# Mutational analysis of a nanobody against an ArnR1-like protein

The target was the ArnR1-like winged helix-turn-helix domain-containing protein from *Capnocytophaga*.

Target sequence: METKEEKIREMCKLIILHISSKKVINTSFAFRNIFSNLLGFIVDEASIIHELLLEGKLVSDGVFDNSTFYKSVSCTEKGKKYYNDNIHKIDIIESDFPDKKLEMLQFYLGLKRPS

Starting nanobody, numbered sequentially along the chain: EVQLVESGGRLVRTGGSLRLSCAASGLTSGIDMDSWFRQAPGKEREVVADILVSGGGTWHADFVKGRFTISRDNAKNTVYLQMNSLKPEDTAVYYCAREVLEFLDVTYHWGQGTQVTVSS

Predicted structure:
């Protein structure tokens, strides 16, 4: 059985892969902001990005000096494949998100919102 | 609205030093990074240095490493570029820029630019 922490980490991985597949993200601080607004707490995005870099799913120009934030993050073809293979397996409990947050979550995950 | 005003550009001799300032006004949320760019005549604008709003992490282009230093005074809402060991190749209009991130939309605010000329 997957823990809540493991589910949150997987959700964050998919968000990072989706967003970075659309354009180069100049600073990973963007993900710190997204996750804080979405979840109401600080996520260790640096750890997630480091894992994805080691797996060849992301590329980056490295870490800003005296910082943990990554510069110029973008998704590789391997990362896009991982996203496509796993996005339909994610389990979103809608009652955990107010209406505005649920819409934001669906947008960040690249999911269509029912009309 | 954010307004950015650069100052400090002038004529200096090769090997000289110069400090550029960028005073920002207007309050806004979502600021993630301030930058210095430069543009020489007939060339594309290029990034010189970046500084993160959170934590003050910095990045400098290879062509200025060891010579230029970006910094910020948060109390004055001012970004600086200290330029040492100047070369004629550094001759350009220098622009400060502020990146504002709203959701995934990136908006840049640009100053008017300040001319730096380095003579032989």
């Amino acid at each position: 059985m997957e823990t809540k922490e493991e589910k949150i980490r997987e959700m964050c991985k998919l968000i990072i892969l989706h967003i970075s597949s659309k354009k180069v993200i100049n600073t990973s601080f963007a993900f710190r902001n997204i996750f804080s607004n979405l979840l109401g707490f600080i996520v260790d995005e640096a750890s997630i990005i480091h894992e994805l870099l080691l797996e060849g799913k992301l590329v980056s120009d490295g870490v800003f000096d005296n910082s943990t934030f990554y510069k110029s993050v973008s998704c590789t073809e391997k990362g896009k494949k991982y996203y496509n293979d796993n996005i339909h397996k994610i389990d979103i409990i809608e009652s955990d998100f107010p209406d505005k947050k649920l819409e934001m979550l669906q947008f960040y995950l690249g999911l269509k919102r029912p009309s | 609205e954010v307004q950015l005003v650069e100052s400090g550009g002038r004529l200096v001799r090769t090997g000289g030093s110069l400090r550029l300032s960028c005073a920002a006004s207007g309050l806004t949320s979502g600021i993630d990074m301030d930058s210095w760019f430069r543009q020489a005549p007939g060339k594309e604008r290029e990034v010189v240095a970046d500084i993160l709003v959170s934590g003050g992490g910095t990045w400098h282009a290879d062509f200025v490493k060891g010579r230029f230093t970006i910094s910020r005074d948060n109390a004055k809402n001012t970004v600086y570029l200290q330029m040492n060991s100047l070369k004629p190749e550094d001759t350009a209009v220098y622009y400060c820029a502020r990146e504002v991130l709203e959701f995934l939309d990136v908006t840049y605010h640009w100053g008017q630019g300040t001319q730096v000329t380095v003579s032989s």

All structures and effects described here were computed by prediction, and binding was never measured.

## 1. D50G

D50G, in CDR2 of the binder, was predicted to weaken binding. The aspartate had rested against target F64 and formed a salt bridge with target K71, whereas glycine made no stable contact. The nanobody shifted, and binder D32, M33 and L52 lost contacts while others formed elsewhere, suggesting that D50 helped to set its orientation.

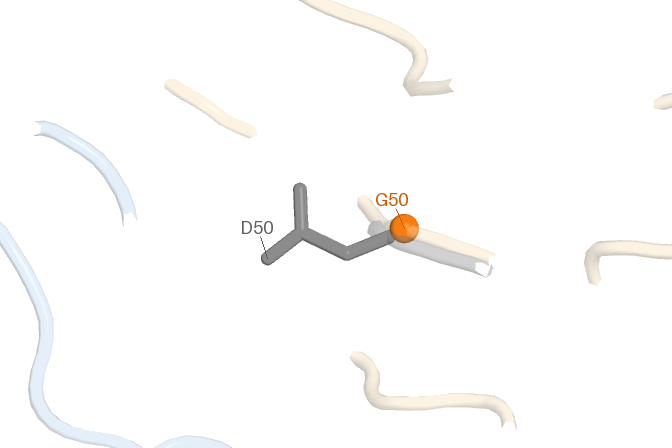
D50G, with the old binder overlaid on the new pose; close-ups show old side chains in gray, new ones in orange and target residues in blue, though none is near enough here. Dashes in these pictures mark polar contacts in a single prediction; the text goes by what most predictions agree on, which may be fewer bonds.

## 2. L52I

With L52I, the modelled interaction was essentially unchanged. Both isomers lay against target F64 and F69, and isoleucine exchanged a contact with target T27 for one with F29. This aromatic patch appeared to accept either aliphatic shape from CDR2. The starting design remained the running best.

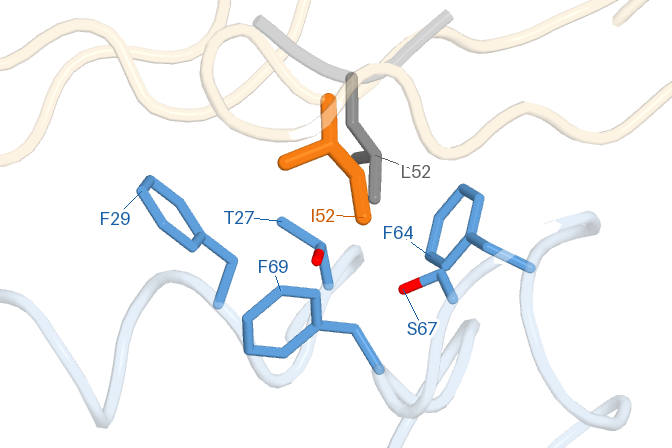
L52I among target T27, F29, F64 and F69.

## 3. E99L

The CDR3 mutation E99L made the modelled interaction much weaker. Glutamate had hydrogen bonded to target N26, and the leucine candidate could not be placed reliably on the target. A hydrocarbon side chain cannot satisfy an asparagine amide, so the loss of that polar pairing was a plausible cause.

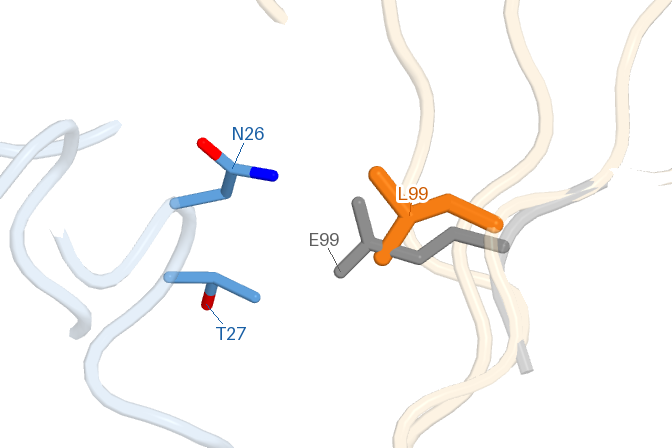
E99L overlaid on the earlier pose, beside target N26 and T27.

## 4. D105S

Predicted binding weakened with D105S, also in CDR3. The mutation removed a negative charge, but neither aspartate nor serine held a persistent contact with the target, so the contacts did not explain the result.

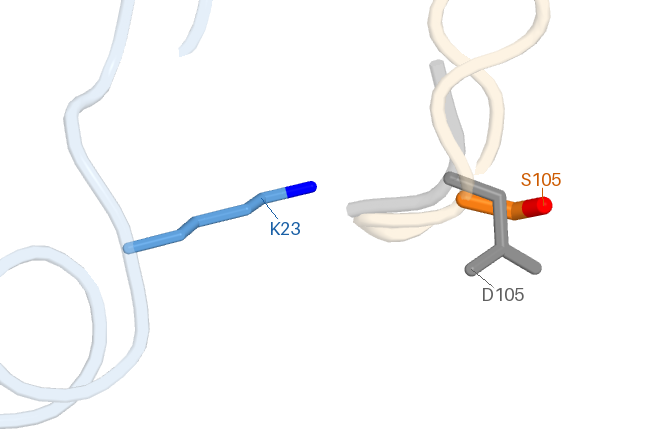
D105S near target K23.

## 5. G57T

G57T was predicted to weaken binding sharply. This CDR2 glycine had only grazed the target loop from F64 to S67, yet with threonine no dependable binding mode emerged. A β-branched residue may have crowded the loop or disfavored a backbone conformation available to glycine.

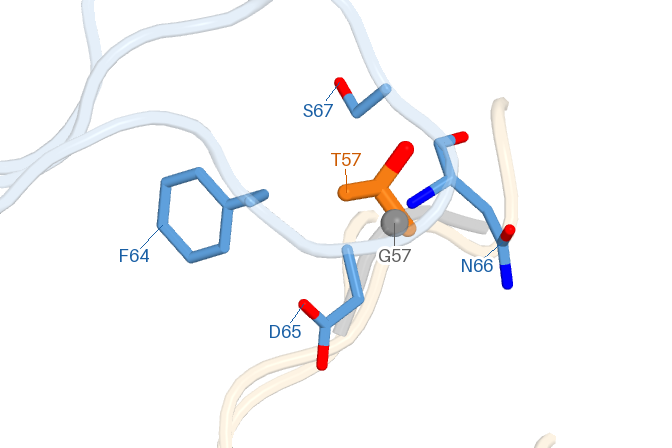
G57T overlaid on the earlier pose, beside target F64, D65, N66 and S67.

## 6. D32Y/M33L/L52Q

The modelled interaction became far weaker with D32Y/M33L/L52Q. In CDR1, D32 had touched target T27 and F29, and M33 had touched target F64, which binder L52 also contacted. The candidate's placement was uncertain. Polar glutamine may have suited the aromatic patch poorly, but its effect could not be separated from those of the other mutations.

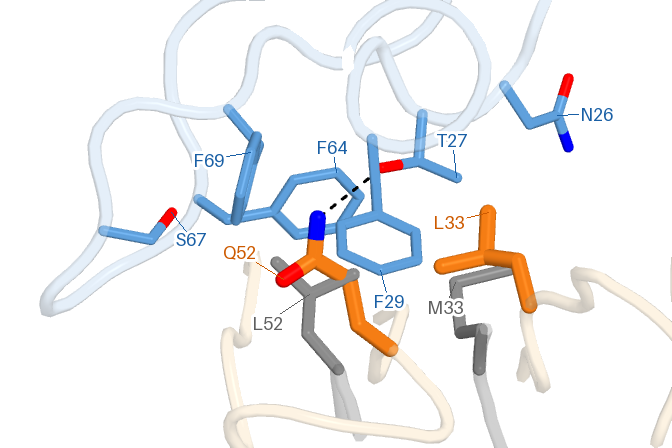
L52Q and M33L with target T27, F29, F64 and F69.

## 7. L104W

L104W left predicted binding about where it was. The CDR3 leucine had contacted target I19, F107 and Y108, with a backbone hydrogen bond to target K23. Tryptophan kept only the aromatic partners, while binder D105 gained a salt bridge to target K23. These changes may have offset one another, and the mutation was not retained.

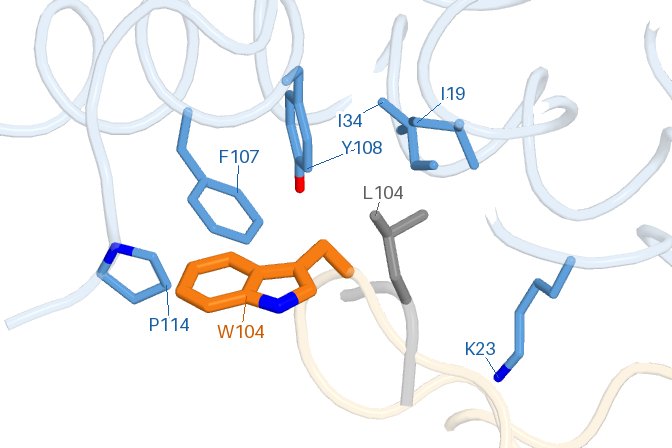
L104W among target I19, K23, F107 and Y108.

## 8. D50P

D50P weakened the modelled interaction. Like glycine, proline gave up both the packing against target F64 and the salt bridge to target K71, and the nanobody again moved. That such different residues behaved alike pointed to the missing aspartate side chain more than to backbone flexibility.

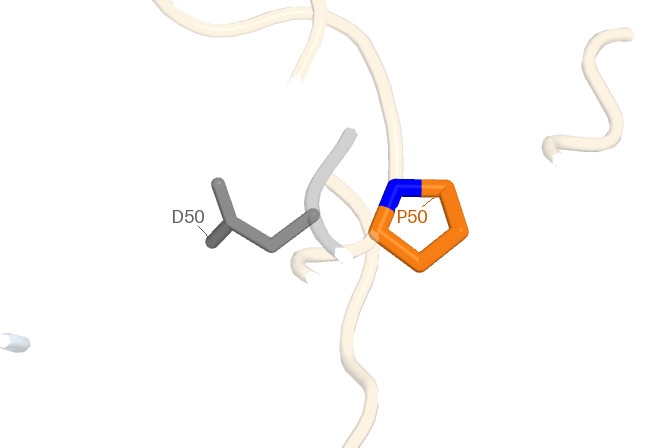
D50P, with the old binder overlaid on the new pose and no target residue in range.

## 9. G55D

G55D, in CDR2, was predicted to strengthen binding. Where glycine had merely brushed target N66, aspartate hydrogen bonded to target S67 and lay against S67 and F69. Binder S54 also reached target F69. A short hydrogen bond acceptor seemed well matched to the serine hydroxyl on this loop, and the candidate became the running best.

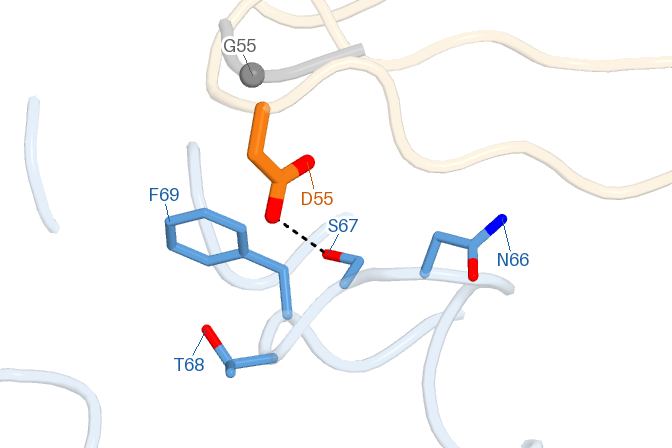
G55D beside target N66, S67, T68 and F69.

## 10. S54R/G57K/L101F

Adding S54R/G57K/L101F made the modelled interaction much weaker. Arginine lost the serine's contacts with target F29 and F69. Lysine reached target S67 and the backbone of N66, while binder D55 lost its hydrogen bond to S67. In CDR3, phenylalanine kept target I34 but traded N33 for A30. The long cationic residues may have disrupted CDR2, although no mutation was tested alone.

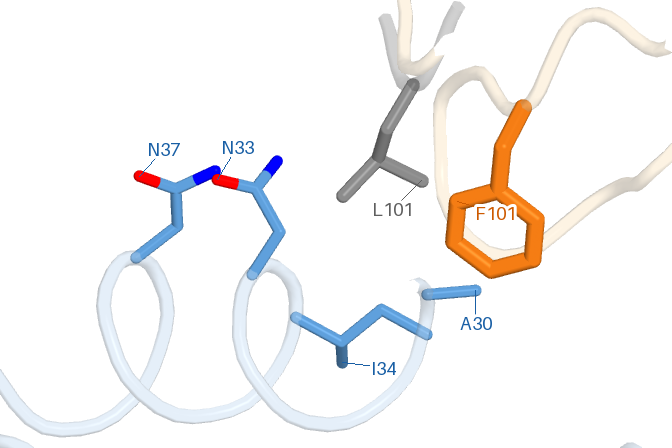
L101F against target A30, N33, I34 and N37.

## 11. D32G/G57S/L101V

A large loss of predicted binding followed D32G/G57S/L101V. In the running best, D32 had contacted target F29 and A30 and hydrogen bonded to N33; glycine only skimmed F29. Serine made little contact, and valine met target A30 and I34 in place of N33 and I34. Despite gains elsewhere in CDR3, binder D55 again lost its bond to target S67. Replacing G57 was a possible cause, unproven in this combination.

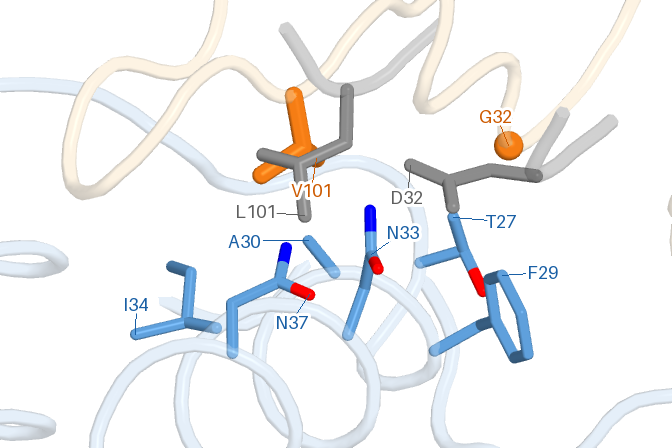
L101V and D32G with target F29, A30, N33 and I34.

## 12. D55Y

With D55Y, the modelled interaction got weaker. Tyrosine lay against target F29 and F69 and hydrogen bonded to target R32, but the bond to target S67 disappeared, as did the contact of binder S54 with F69. The ring's new partners apparently did not compensate for the aspartate's fit against the loop.

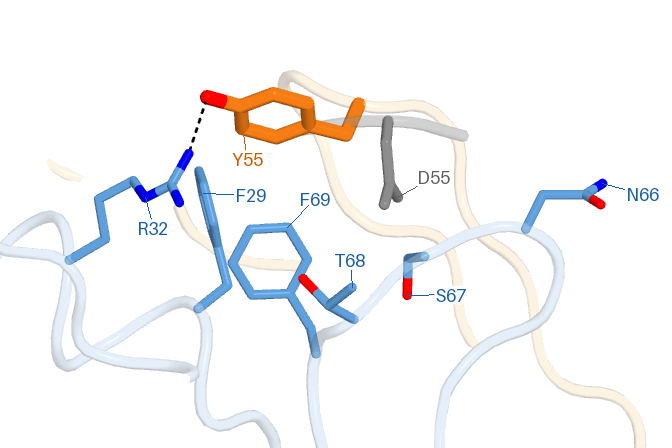
D55Y with target F29, R32, S67 and F69.

## 13. G30N/I31D/L52I

G30N/I31D/L52I strengthened the modelled interaction and became the running best. N30 only grazed target F29, the backbone of D31 hydrogen bonded to target N33, and I52 sat among target F29, F64 and F69. Binder D50, F103 and V106 gained contacts, while D32 and M33 lost some. Because L52I alone had been neutral in the starting design, the CDR1 mutations may have contributed, but neither was isolated.

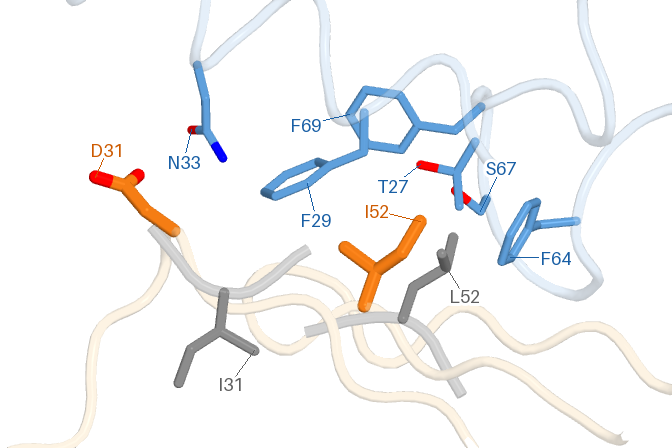
L52I and I31D with target F29, N33, F64 and F69.

## 14. D31P/D55R/F103Y

D31P/D55R/F103Y was predicted to weaken binding. Proline lost the backbone hydrogen bond to target N33, and arginine gave up target S67 while bringing a positive charge near target R32. Binder F103 had nestled against target L38, K101, M104 and L105, whereas the more polar tyrosine scarcely reached target Y108. The nanobody also shifted, and any of these changes could have contributed.

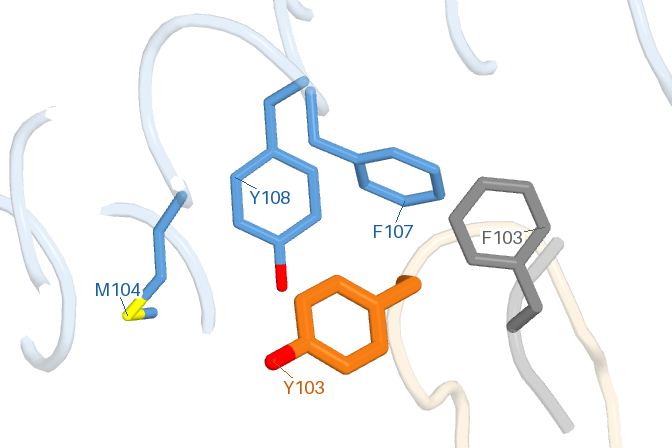
F103Y near target M104, F107 and Y108, with the old binder overlaid on the new pose.

## 15. D32A/D50G/T58V

Predicted binding was far weaker for D32A/D50G/T58V, and no reliable complex was obtained. D32 had made little contact, but D50 had engaged target N26, F64 and K71, and T58 had formed a main-chain hydrogen bond with the backbone of target D65. D50G had already been unfavorable alone and probably accounted for part of the loss.

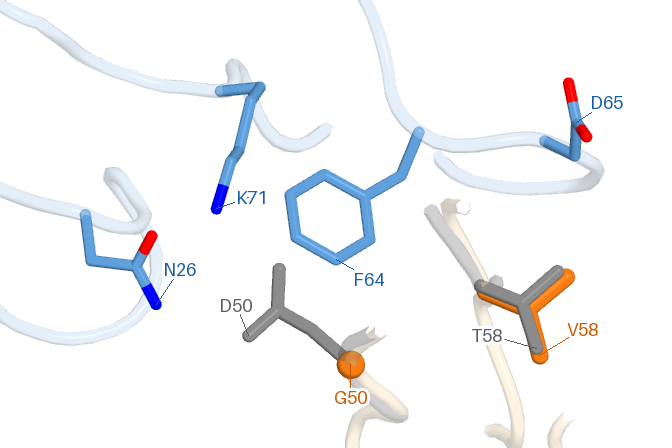
D50G and T58V overlaid on the earlier pose, with target N26, F64, D65 and K71.

## 16. D55G

The reversion D55G made the modelled interaction weaker. Glycine retained neither the hydrogen bond to target S67 nor the packing against S67 and F69. New contacts from binder D31 and W59 did not make up the difference, which supported a continuing role for the aspartate after CDR1 had changed.

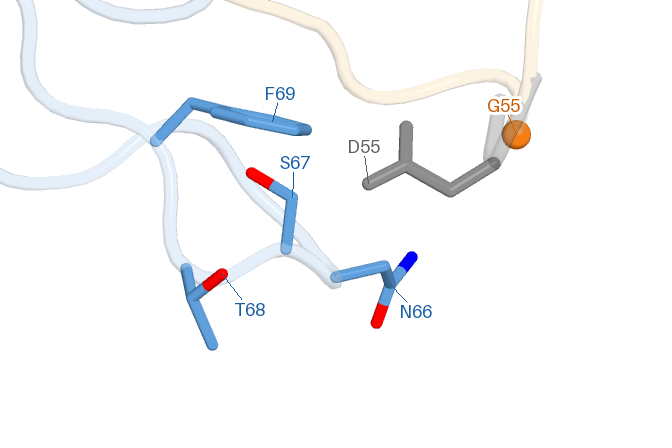
D55G beside target N66, S67, T68 and F69.

## 17. Y108N

Y108N, in the binder's CDR3, was predicted to weaken binding. Tyrosine had hydrogen bonded to target N26, whereas asparagine found no lasting partner. Although an amide can form such bonds, this side chain was probably too short to span the gap.

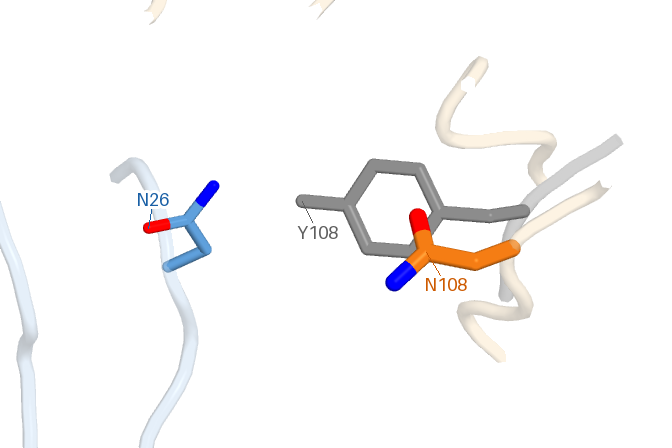
Binder Y108N near target N26.

## 18. D105E

D105E made no appreciable difference to the modelled interaction and was not carried forward. In the running best, aspartate had hydrogen bonded to target Y108; glutamate only brushed target K22 and Y108. Together with D105S, this suggested that negative charge near the target's lysines mattered more than that particular bond.

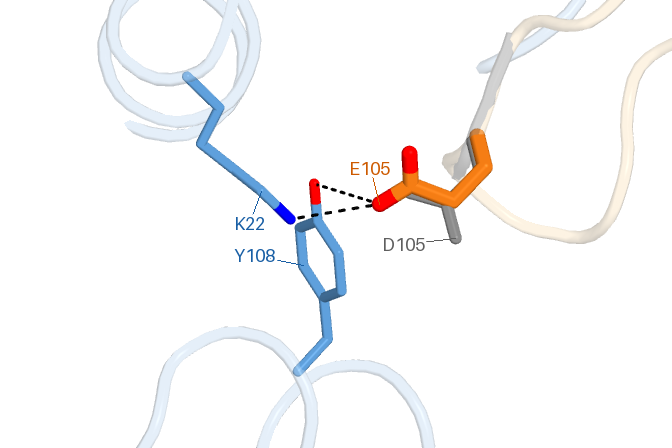
D105E near target K22 and Y108.

## 19. D32V

The modelled interaction got stronger with D32V, which became the running best. Aspartate had by now been only marginally in contact with target F29, whereas valine settled against both F29 and A30, a nonpolar surface likely to prefer it to a carboxylate. Binder M33 and S54 regained contacts with target F64 and F29, respectively, and binder E99 replaced D50 as a hydrogen bond partner of target N26.

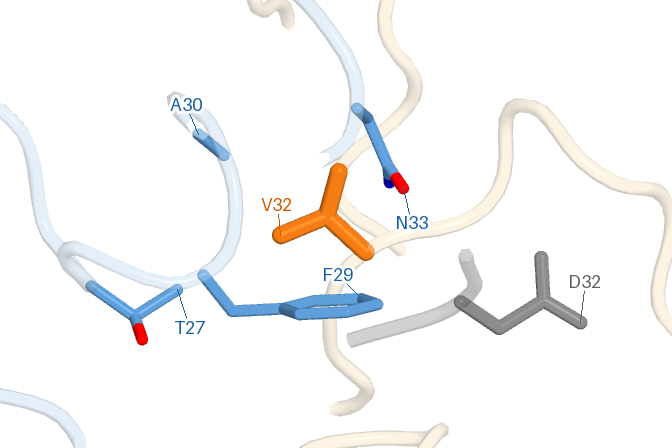
D32V with target T27, F29, A30 and N33, with the old binder overlaid on the new pose.

## Final design and target preferences

The best design overall was candidate 19, carrying G30N/I31D/D32V/L52I/G55D. It was predicted to bind much more strongly than the starting nanobody, and its interface was modelled with confidence.

Final sequence: EVQLVESGGRLVRTGGSLRLSCAASGLTSNDVMDSWFRQAPGKEREVVADIIVSDGGTWHADFVKGRFTISRDNAKNTVYLQMNSLKPEDTAVYYCAREVLEFLDVTYHWGQGTQVTVSS

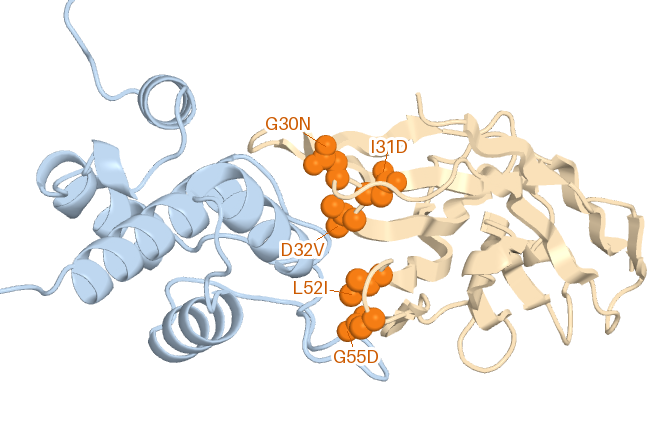
The final complex, with the target in pale blue, the binder in pale orange and the mutated side chains as orange spheres.

The predictions favored nonpolar side chains over the target's phenylalanines. Binder V32 covered target F29 and A30, binder M33 and W59 met target F64, and binder I52 spanned target F29, F64 and F69, although leucine had served equally well in the starting design. In CDR3, L101, F103 and L104 lay against a helical surface including target I34, L38, M104 and Y108, and tryptophan was tolerated at binder position 104.

Around this packing, the predictions favored polar groups of suitable reach: binder D50 for target K71, binder D55 for target S67, and binder E99 and Y108 for target N26. Either acidic residue suited binder position 105, where aspartate finally paired with target K23. Binder N30 bonded to target N37, and the backbones of binder T58 and V106 to target D65 and K23, though these contributions were not tested individually.

The predictions argued against removing the carboxylates at binder positions 50, 55, 99 and 105, shortening binder Y108, or placing a bulky residue at position 55. They also favored keeping glycine at binder position 57: every candidate that replaced it had much weaker predicted binding, although only threonine was tested alone.